Biochemist: The target is PhiRv1 phage protein from Mycobacteriaceae: MPVLSHEARHHRARVAALSRDRGSDDPELTQAQDDLRNAMLRERAKKIVDDWAPLTDQQRQDIAAILLTGSSRGSGDAA

The starting binder is a nanobody, numbered sequentially: DVQLVESGGGSVQAGGSLRLSCAASGRTDSIVLMAWFRQAPGKEREFVVAINVDSGLTSYADSVKGRFTISVDNAKDTVYLQMNSLKPEDTAVYYCAAVTLDEETGDFKSYWGLGTQVTVSS

In silico complex, binder last:
Amino acid sequence: MPVLSHEARHHRARVAALSRDRGSDDPELTQAQDDLRNAMLRERAKKIVDDWAPLTDQQRQDIAAILLTGSSRGSGDAA
Amino acid sequence: DVQLVESGGGSVQAGGSLRLSCAASGRTDSIVLMAWFRQAPGKEREFVVAINVDSGLTSYADSVKGRFTISVDNAKDTVYLQMNSLKPEDTAVYYCAAVTLDEETGDFKSYWGLGTQVTVSS
């Protein structure tokens, strides 16, 4: 089974490249780190939902989506 | 860890209402989602409703839409299920569930209560 999704691997590569060339406060690096975190959380949310109880496919999608909404707190607008 | 205690179950005639409560204790600040499931005798446990405790977003099973309403208190440690227009088919043990997120590891974990009986008679 794959360890990371295709999406998560993409963002991990972005973080690595930007980390070489940018400071830790750089907005583009921060965005790449958030994208990686969110991609990993999506994969883990799918796992918890799949293990939870008998659910329809639509219920799995809906619950995974609502599970992730609050955990994206770092994606708020910068001032 | 999180402990969940349900209350508010009982018997009611069809068409009636009940309000269930689920109180969470322990590491409740890690809870990101709370939910209700139910299990009738001889059937699999089925999903009823979930709420993201931070955003307030909800998802209801089709069988309860328009009749059941979930809410959460300001402390984010108690969830309520208002059940209106109850039918005999709603008879079940109702279980509270919670999902926590460990911010350091990114791990989700789930927890279950022991359940509360709801009986709806014709």

Where does it sit?

Structural biologist: On a mostly helical surface, from target R37 and R44 through W52 to I66 and L67. Structures and binding verdicts alike come from computation, not measurement. Each trial is compared with the parent sequence, the best design so far.

Biochemist: The first trial is A to Y at position 97 in CDR3, where alanine rests against target W52. What is your verdict?

Structural biologist: Unfavourable; predicted binding goes down. No reliable pose emerges, but tyrosine probably needs more room than W52 leaves.

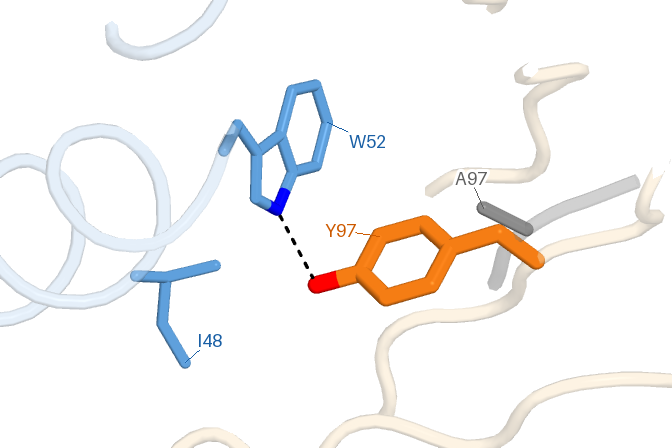
A to Y at position 97 near target I48 and W52, with the old side chain gray, the new orange and target residues blue. Each close-up shows one of several predicted models, with close polar atoms joined by dashes; a bond that most other predictions lack is treated as absent in the text.

Biochemist: Next come L to Y at position 33 in CDR1 and S to L at position 110 in CDR3. L33 packs against target W52, I66 and L67; S110 grazes I48 and W52. Enhancing, neutral or detrimental?

Structural biologist: Strongly detrimental, as modelled, with no trustworthy pose. Either larger side chain might crowd W52.

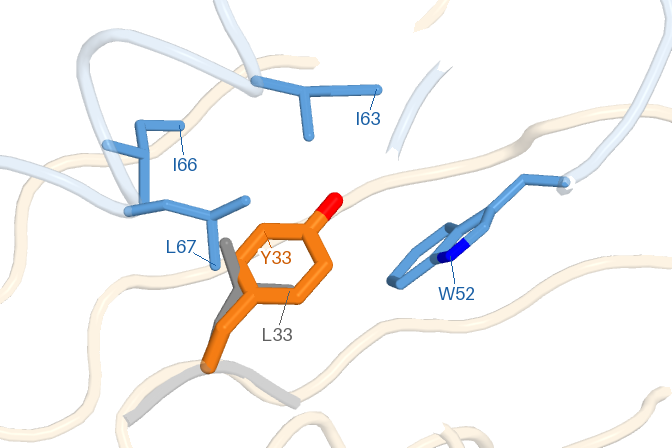
L to Y at position 33 near target W52, I63, I66 and L67.

Biochemist: In CDR3, take E to K at position 103, T to L at 105, D to S at 107 and F to D at 108. E103 pairs with target R37, T105's backbone bonds to R44, D107 brushes R44, and F108 covers L41, R44, A45, I48 and L67. More or less avid?

Structural biologist: Apparently neither; computed binding looks unchanged. K103 faces the like-charged R37, L105 and S107 make no lasting contact, and binder G106 loses its bond to R44. But D108 touches I48 and forms a salt bridge with R44, perhaps compensating.

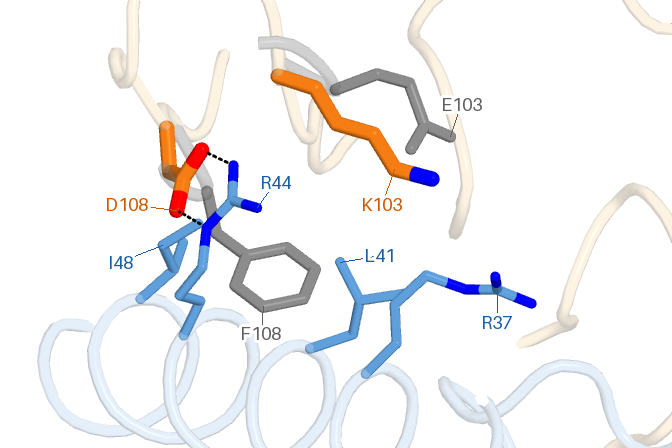
F to D at position 108 and E to K at 103 near target R37, L41, R44 and I48, with the old binder overlaid on the new pose.

Biochemist: V99 in CDR3 touches target W52 and L67. With V to K at position 99, is the binder stronger or weaker?

Structural biologist: Weaker, by prediction. The pose is uncertain, but burying a charge among these nonpolar residues is probably costly.

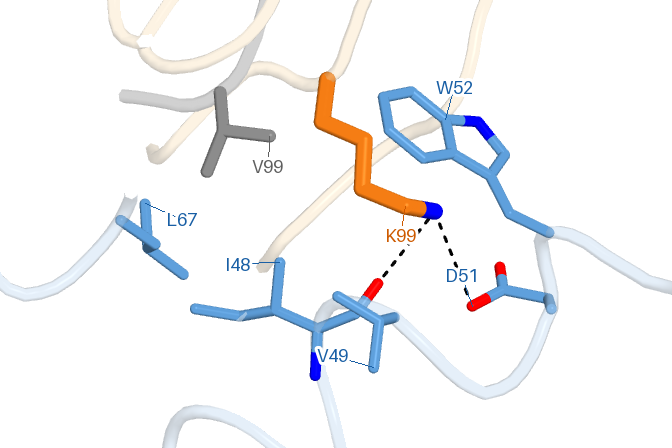
V to K at position 99 near target I48, W52 and L67.

Biochemist: Now L to W at position 33, A to G at 35, D to R at 54 and F to Y at 108. L33 and F108 have their original contacts, A35 meets target W52, and D54 in CDR2 skims G70. Does this help or harm?

Structural biologist: It harms predicted binding. Without a dependable pose, I cannot separate added bulk from the lost methyl group or reversed charge.

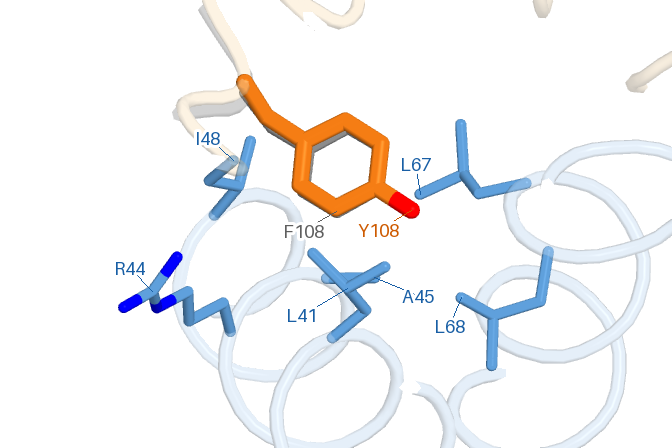
F to Y at position 108 near target L41, R44, I48 and L67.

Biochemist: L57 in CDR2 lies against target I66 and T69. Your verdict on L to H at position 57?

Structural biologist: Neutral; modelled binding is flat. Histidine only grazes I66, suggesting that close packing here is dispensable.

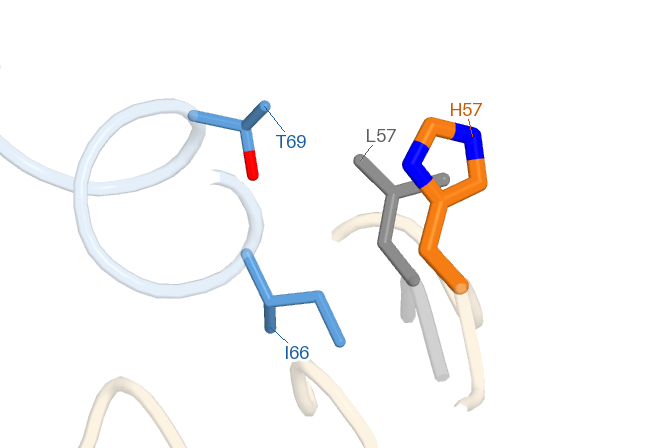
L to H at position 57 near target I66 and T69.

Biochemist: How would you classify D to A at position 54, beside target G70, with L to I at position 57, against I66 and T69?

Structural biologist: Enhancing, in the prediction, so both edits enter the parent sequence. A54 makes no steady contact and I57 touches I66 and T69 only lightly. The contacts do not explain the gain, and neither edit is tried alone.

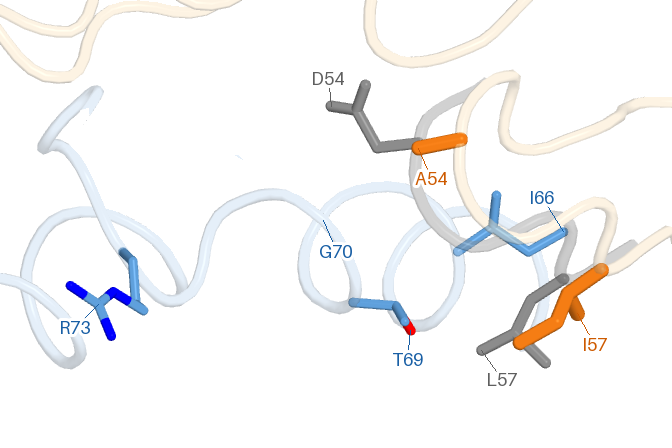
L to I at position 57 and D to A at 54 near target I66, T69 and G70.

Biochemist: Consider L to V at position 33, A to P at 50, S to T at 59 and D to E at 107. L33 spans target W52, I66 and L67, A50 brushes I66, S59 brushes D62 and I66, and D107 now pairs with R44. More or less avid?

Structural biologist: Less avid, the models suggest. P50 grazes I63 and I66, T59 packs against I66, and E107 keeps the salt bridge. However, the shorter V33 no longer reaches W52, and binder N52 stops packing against I66. Either loss could matter.

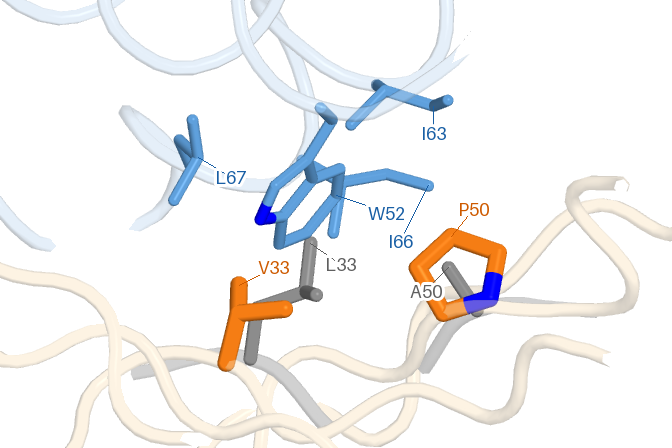
L to V at position 33 and A to P at 50 near target W52, I63, I66 and L67.

Biochemist: What about I to Y at position 57 and T to Y at 105? I57 skims target I66 and T69, and T105's backbone bonds to R44. Stronger or weaker?

Structural biologist: Neither; predicted binding is comparable. Y57 packs against I66, Y105 grazes M40, and binder S59 gains a hydrogen bond to D62. Binder N52 and G106 lose their bonds to I66 and R44, so the changes may cancel.

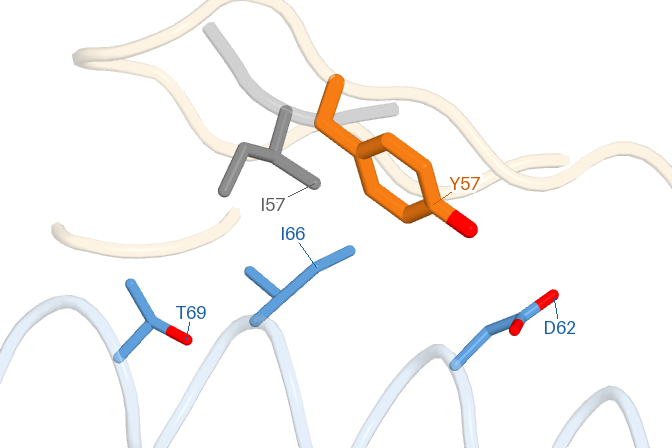
I to Y at position 57 near target D62, I66 and T69.

Biochemist: Next are V to N at position 32, S to R at 59, L to Y at 101 and T to A at 105. V32 brushes target L67, S59 brushes D62 and I66, L101 contacts L41 and S71, and T105 bonds to R44. Help or harm?

Structural biologist: They harm computed binding greatly. N32 packs against L67, R59 forms a salt bridge with D62, Y101 retains only L41, and A105 loses contact. Placing polar groups against leucines may outweigh the new charge pair, though no edit is isolated.

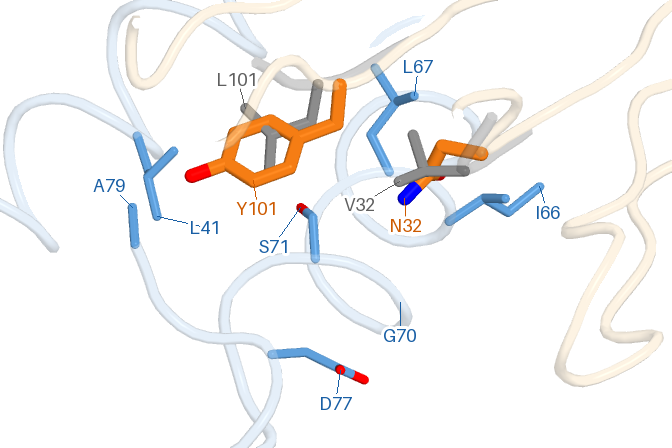
L to Y at position 101 and V to N at 32 near target L41, I66, L67 and S71.

Biochemist: Your verdict on L to D at position 33 and L to M at 101? Those leucines meet target W52, I66 and L67, and L41 and S71, respectively.

Structural biologist: Very unfavourable; predicted binding drops sharply, leaving no credible pose. I suspect the carboxylate in a hydrophobic patch more than the conservative methionine.

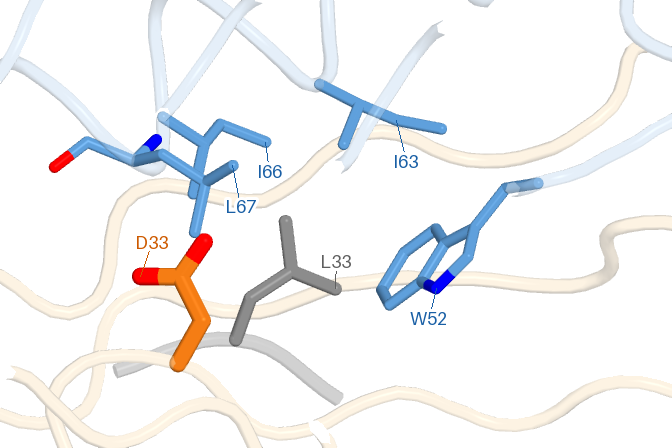
L to D at position 33 near target W52, I63, I66 and L67.

Biochemist: Classify S to N at position 59 alone, where serine lightly touches target D62 and I66.

Structural biologist: Detrimental, as computed, although N59 hydrogen-bonds to D62. The contacts give no clear reason. Every trial enlarging this serine fares worse, so space may be limited.

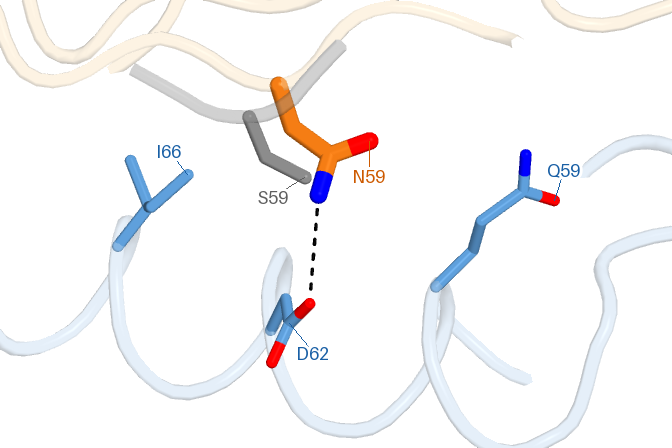
S to N at position 59 near target Q59, D62 and I66.

Biochemist: In CDR2, take I to H at position 51 and N to R at 52. I51 grazes target I66, while N52 packs against it and bonds to its backbone. More or less avid?

Structural biologist: Far less avid, it seems from the prediction, and the pose is unreliable. Arginine may be too long to reproduce asparagine's bond, or histidine may disturb the loop.

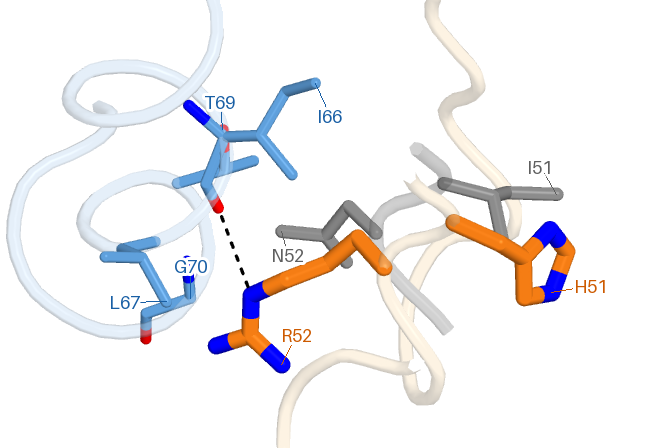
N to R at position 52 and I to H at 51 near target I66, L67 and T69.

Biochemist: Back at the valine touching target W52 and L67, does V to I at position 99 give a stronger or weaker binder?

Structural biologist: Stronger, as modelled, and it joins the parent sequence. I99 keeps both contacts, binder W112 gains target A53, and binder F108 releases L67. The extra carbon probably fills this hydrophobic space without lysine's charge.

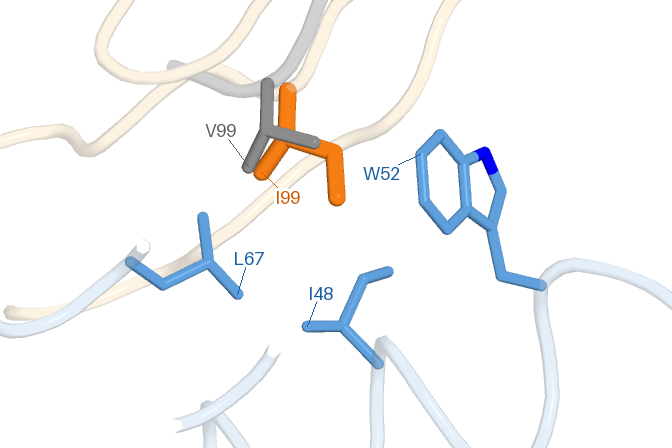
V to I at position 99 near target I48, W52 and L67.

Biochemist: K109 in CDR3 just reaches target I48. Does K to S at position 109 help or harm?

Structural biologist: Neither, really, in the prediction. Serine keeps the same faint contact, so lysine probably contributes little.

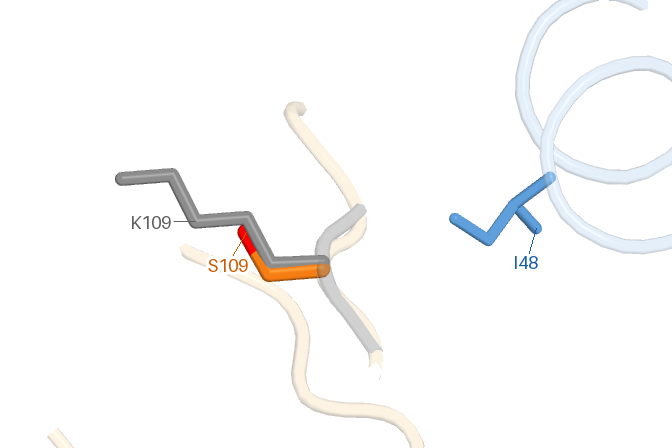
K to S at position 109 near target I48.

Biochemist: Your verdict on V to I at position 32 and F to L at 108? V32 brushes target L67; F108 covers L41, R44, A45 and I48.

Structural biologist: Very unfavourable; computed binding falls steeply, with no convincing pose. Leucine may offer neither phenylalanine's broad packing nor aspartate's salt bridge, but I32 could also be responsible.

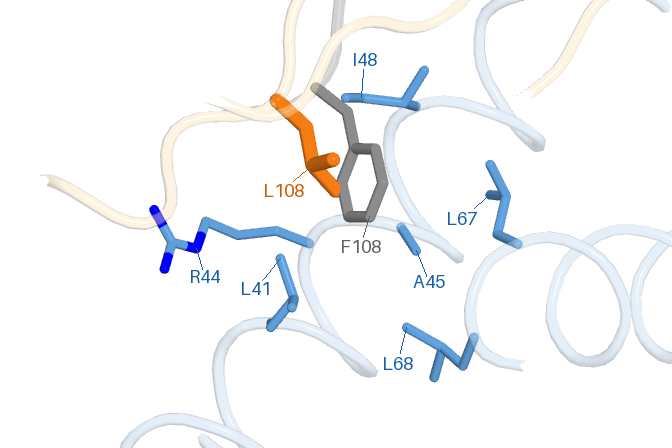
F to L at position 108 near target L41, R44, A45 and I48.

Biochemist: Classify E to D at position 103 with G to A at 106. E103 pairs with target R37, and G106's backbone bonds to R44.

Structural biologist: Neutral, by prediction. D103 pairs with R37 and R73 and adds a backbone bond to R37, while A106 keeps the R44 bond and touches L41. These additions may be too exposed or small to matter.

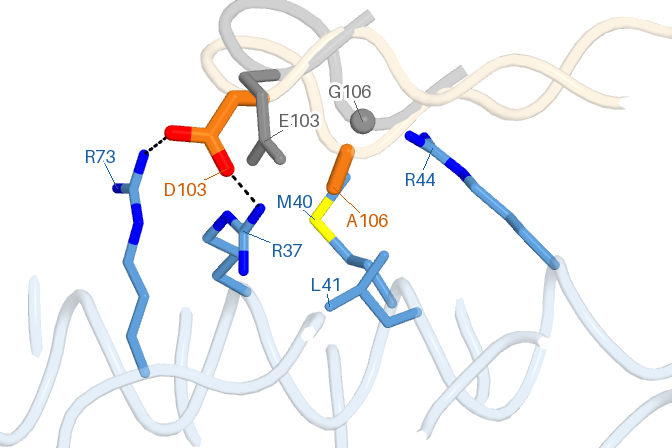
E to D at position 103 and G to A at 106 near target R37, L41, R44 and R73.

Biochemist: Now D to S at position 29, G to R at 56, G to L at 106 and K to S at 109. D29 and G56 make no lasting contact, G106 bonds to target R44, and K109 grazes I48. More or less avid?

Structural biologist: More avid, the models suggest, and all four enter the parent sequence. L106 keeps the R44 bond and packs against R37, M40 and L41, reaching further than alanine. S29 and R56 stay clear, and S109 still grazes I48. Leucine is the likeliest contributor, though it is never tried alone.

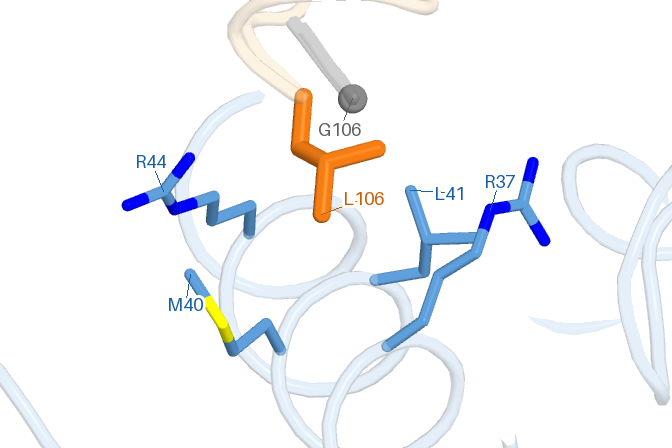
G to L at position 106 near target R37, M40, L41 and R44.

Biochemist: With S to D at position 109, still at the edge of target I48, is it stronger or weaker?

Structural biologist: Neither; predicted binding is comparable. D109 also grazes I48, and binder N52 stops packing against I66. Position 109 seems indifferent to charge.

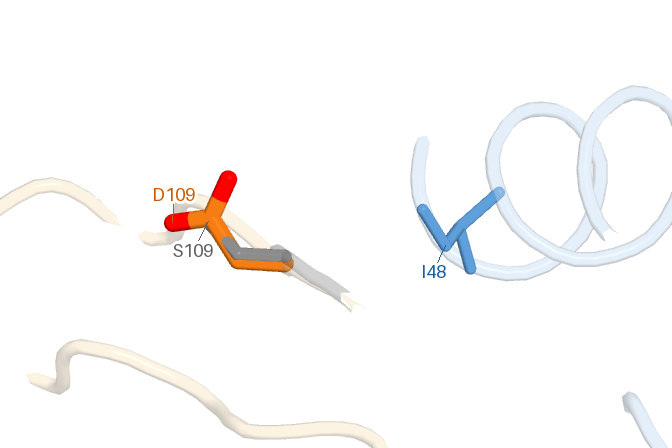
S to D at position 109 near target I48.

Biochemist: Which design is best overall?

Structural biologist: The one carrying S29, A54, R56, I57, I99, L106 and S109: DVQLVESGGGSVQAGGSLRLSCAASGRTSSIVLMAWFRQAPGKEREFVVAINVASRITSYADSVKGRFTISVDNAKDTVYLQMNSLKPEDTAVYYCAAITLDEETLDFSSYWGLGTQVTVSS

Its predicted binding is far better than the starting design's, with moderate confidence in the interface.

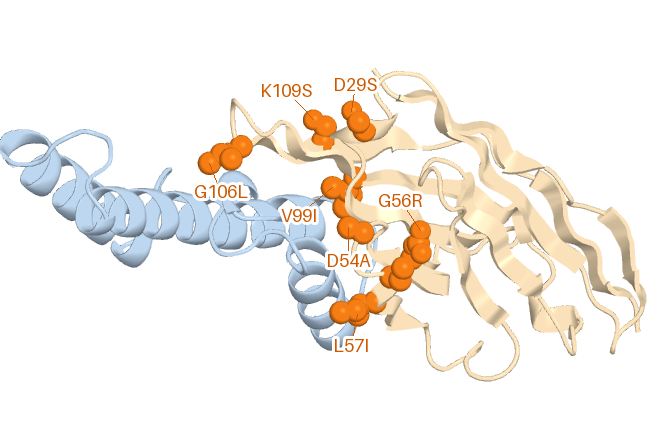
The final complex, with the target pale blue, the binder pale orange and side chains that differ from the start as orange spheres.

Biochemist: So what does this target want?

Structural biologist: The predictions favour close-fitting nonpolar side chains around target W52, I66 and L67: binder L33, I99 and small A35 and A97, flanked by framework F37, F47 and W112. They favour keeping N52 for hydrogen bonds to target I66 and T69, and a small serine at binder position 59.

Along the helix bearing target L41, the favoured design packs with L101, L106 and F108, while acidic E103 and D107 pair with target R37 and R44. Some of those contacts appear exchangeable, and binder positions 57 and 109 tolerate variety. The predictions argue against large rings or charges at the binder positions surrounding target W52, and against assuming that an extra hydrogen bond or salt bridge brings a gain.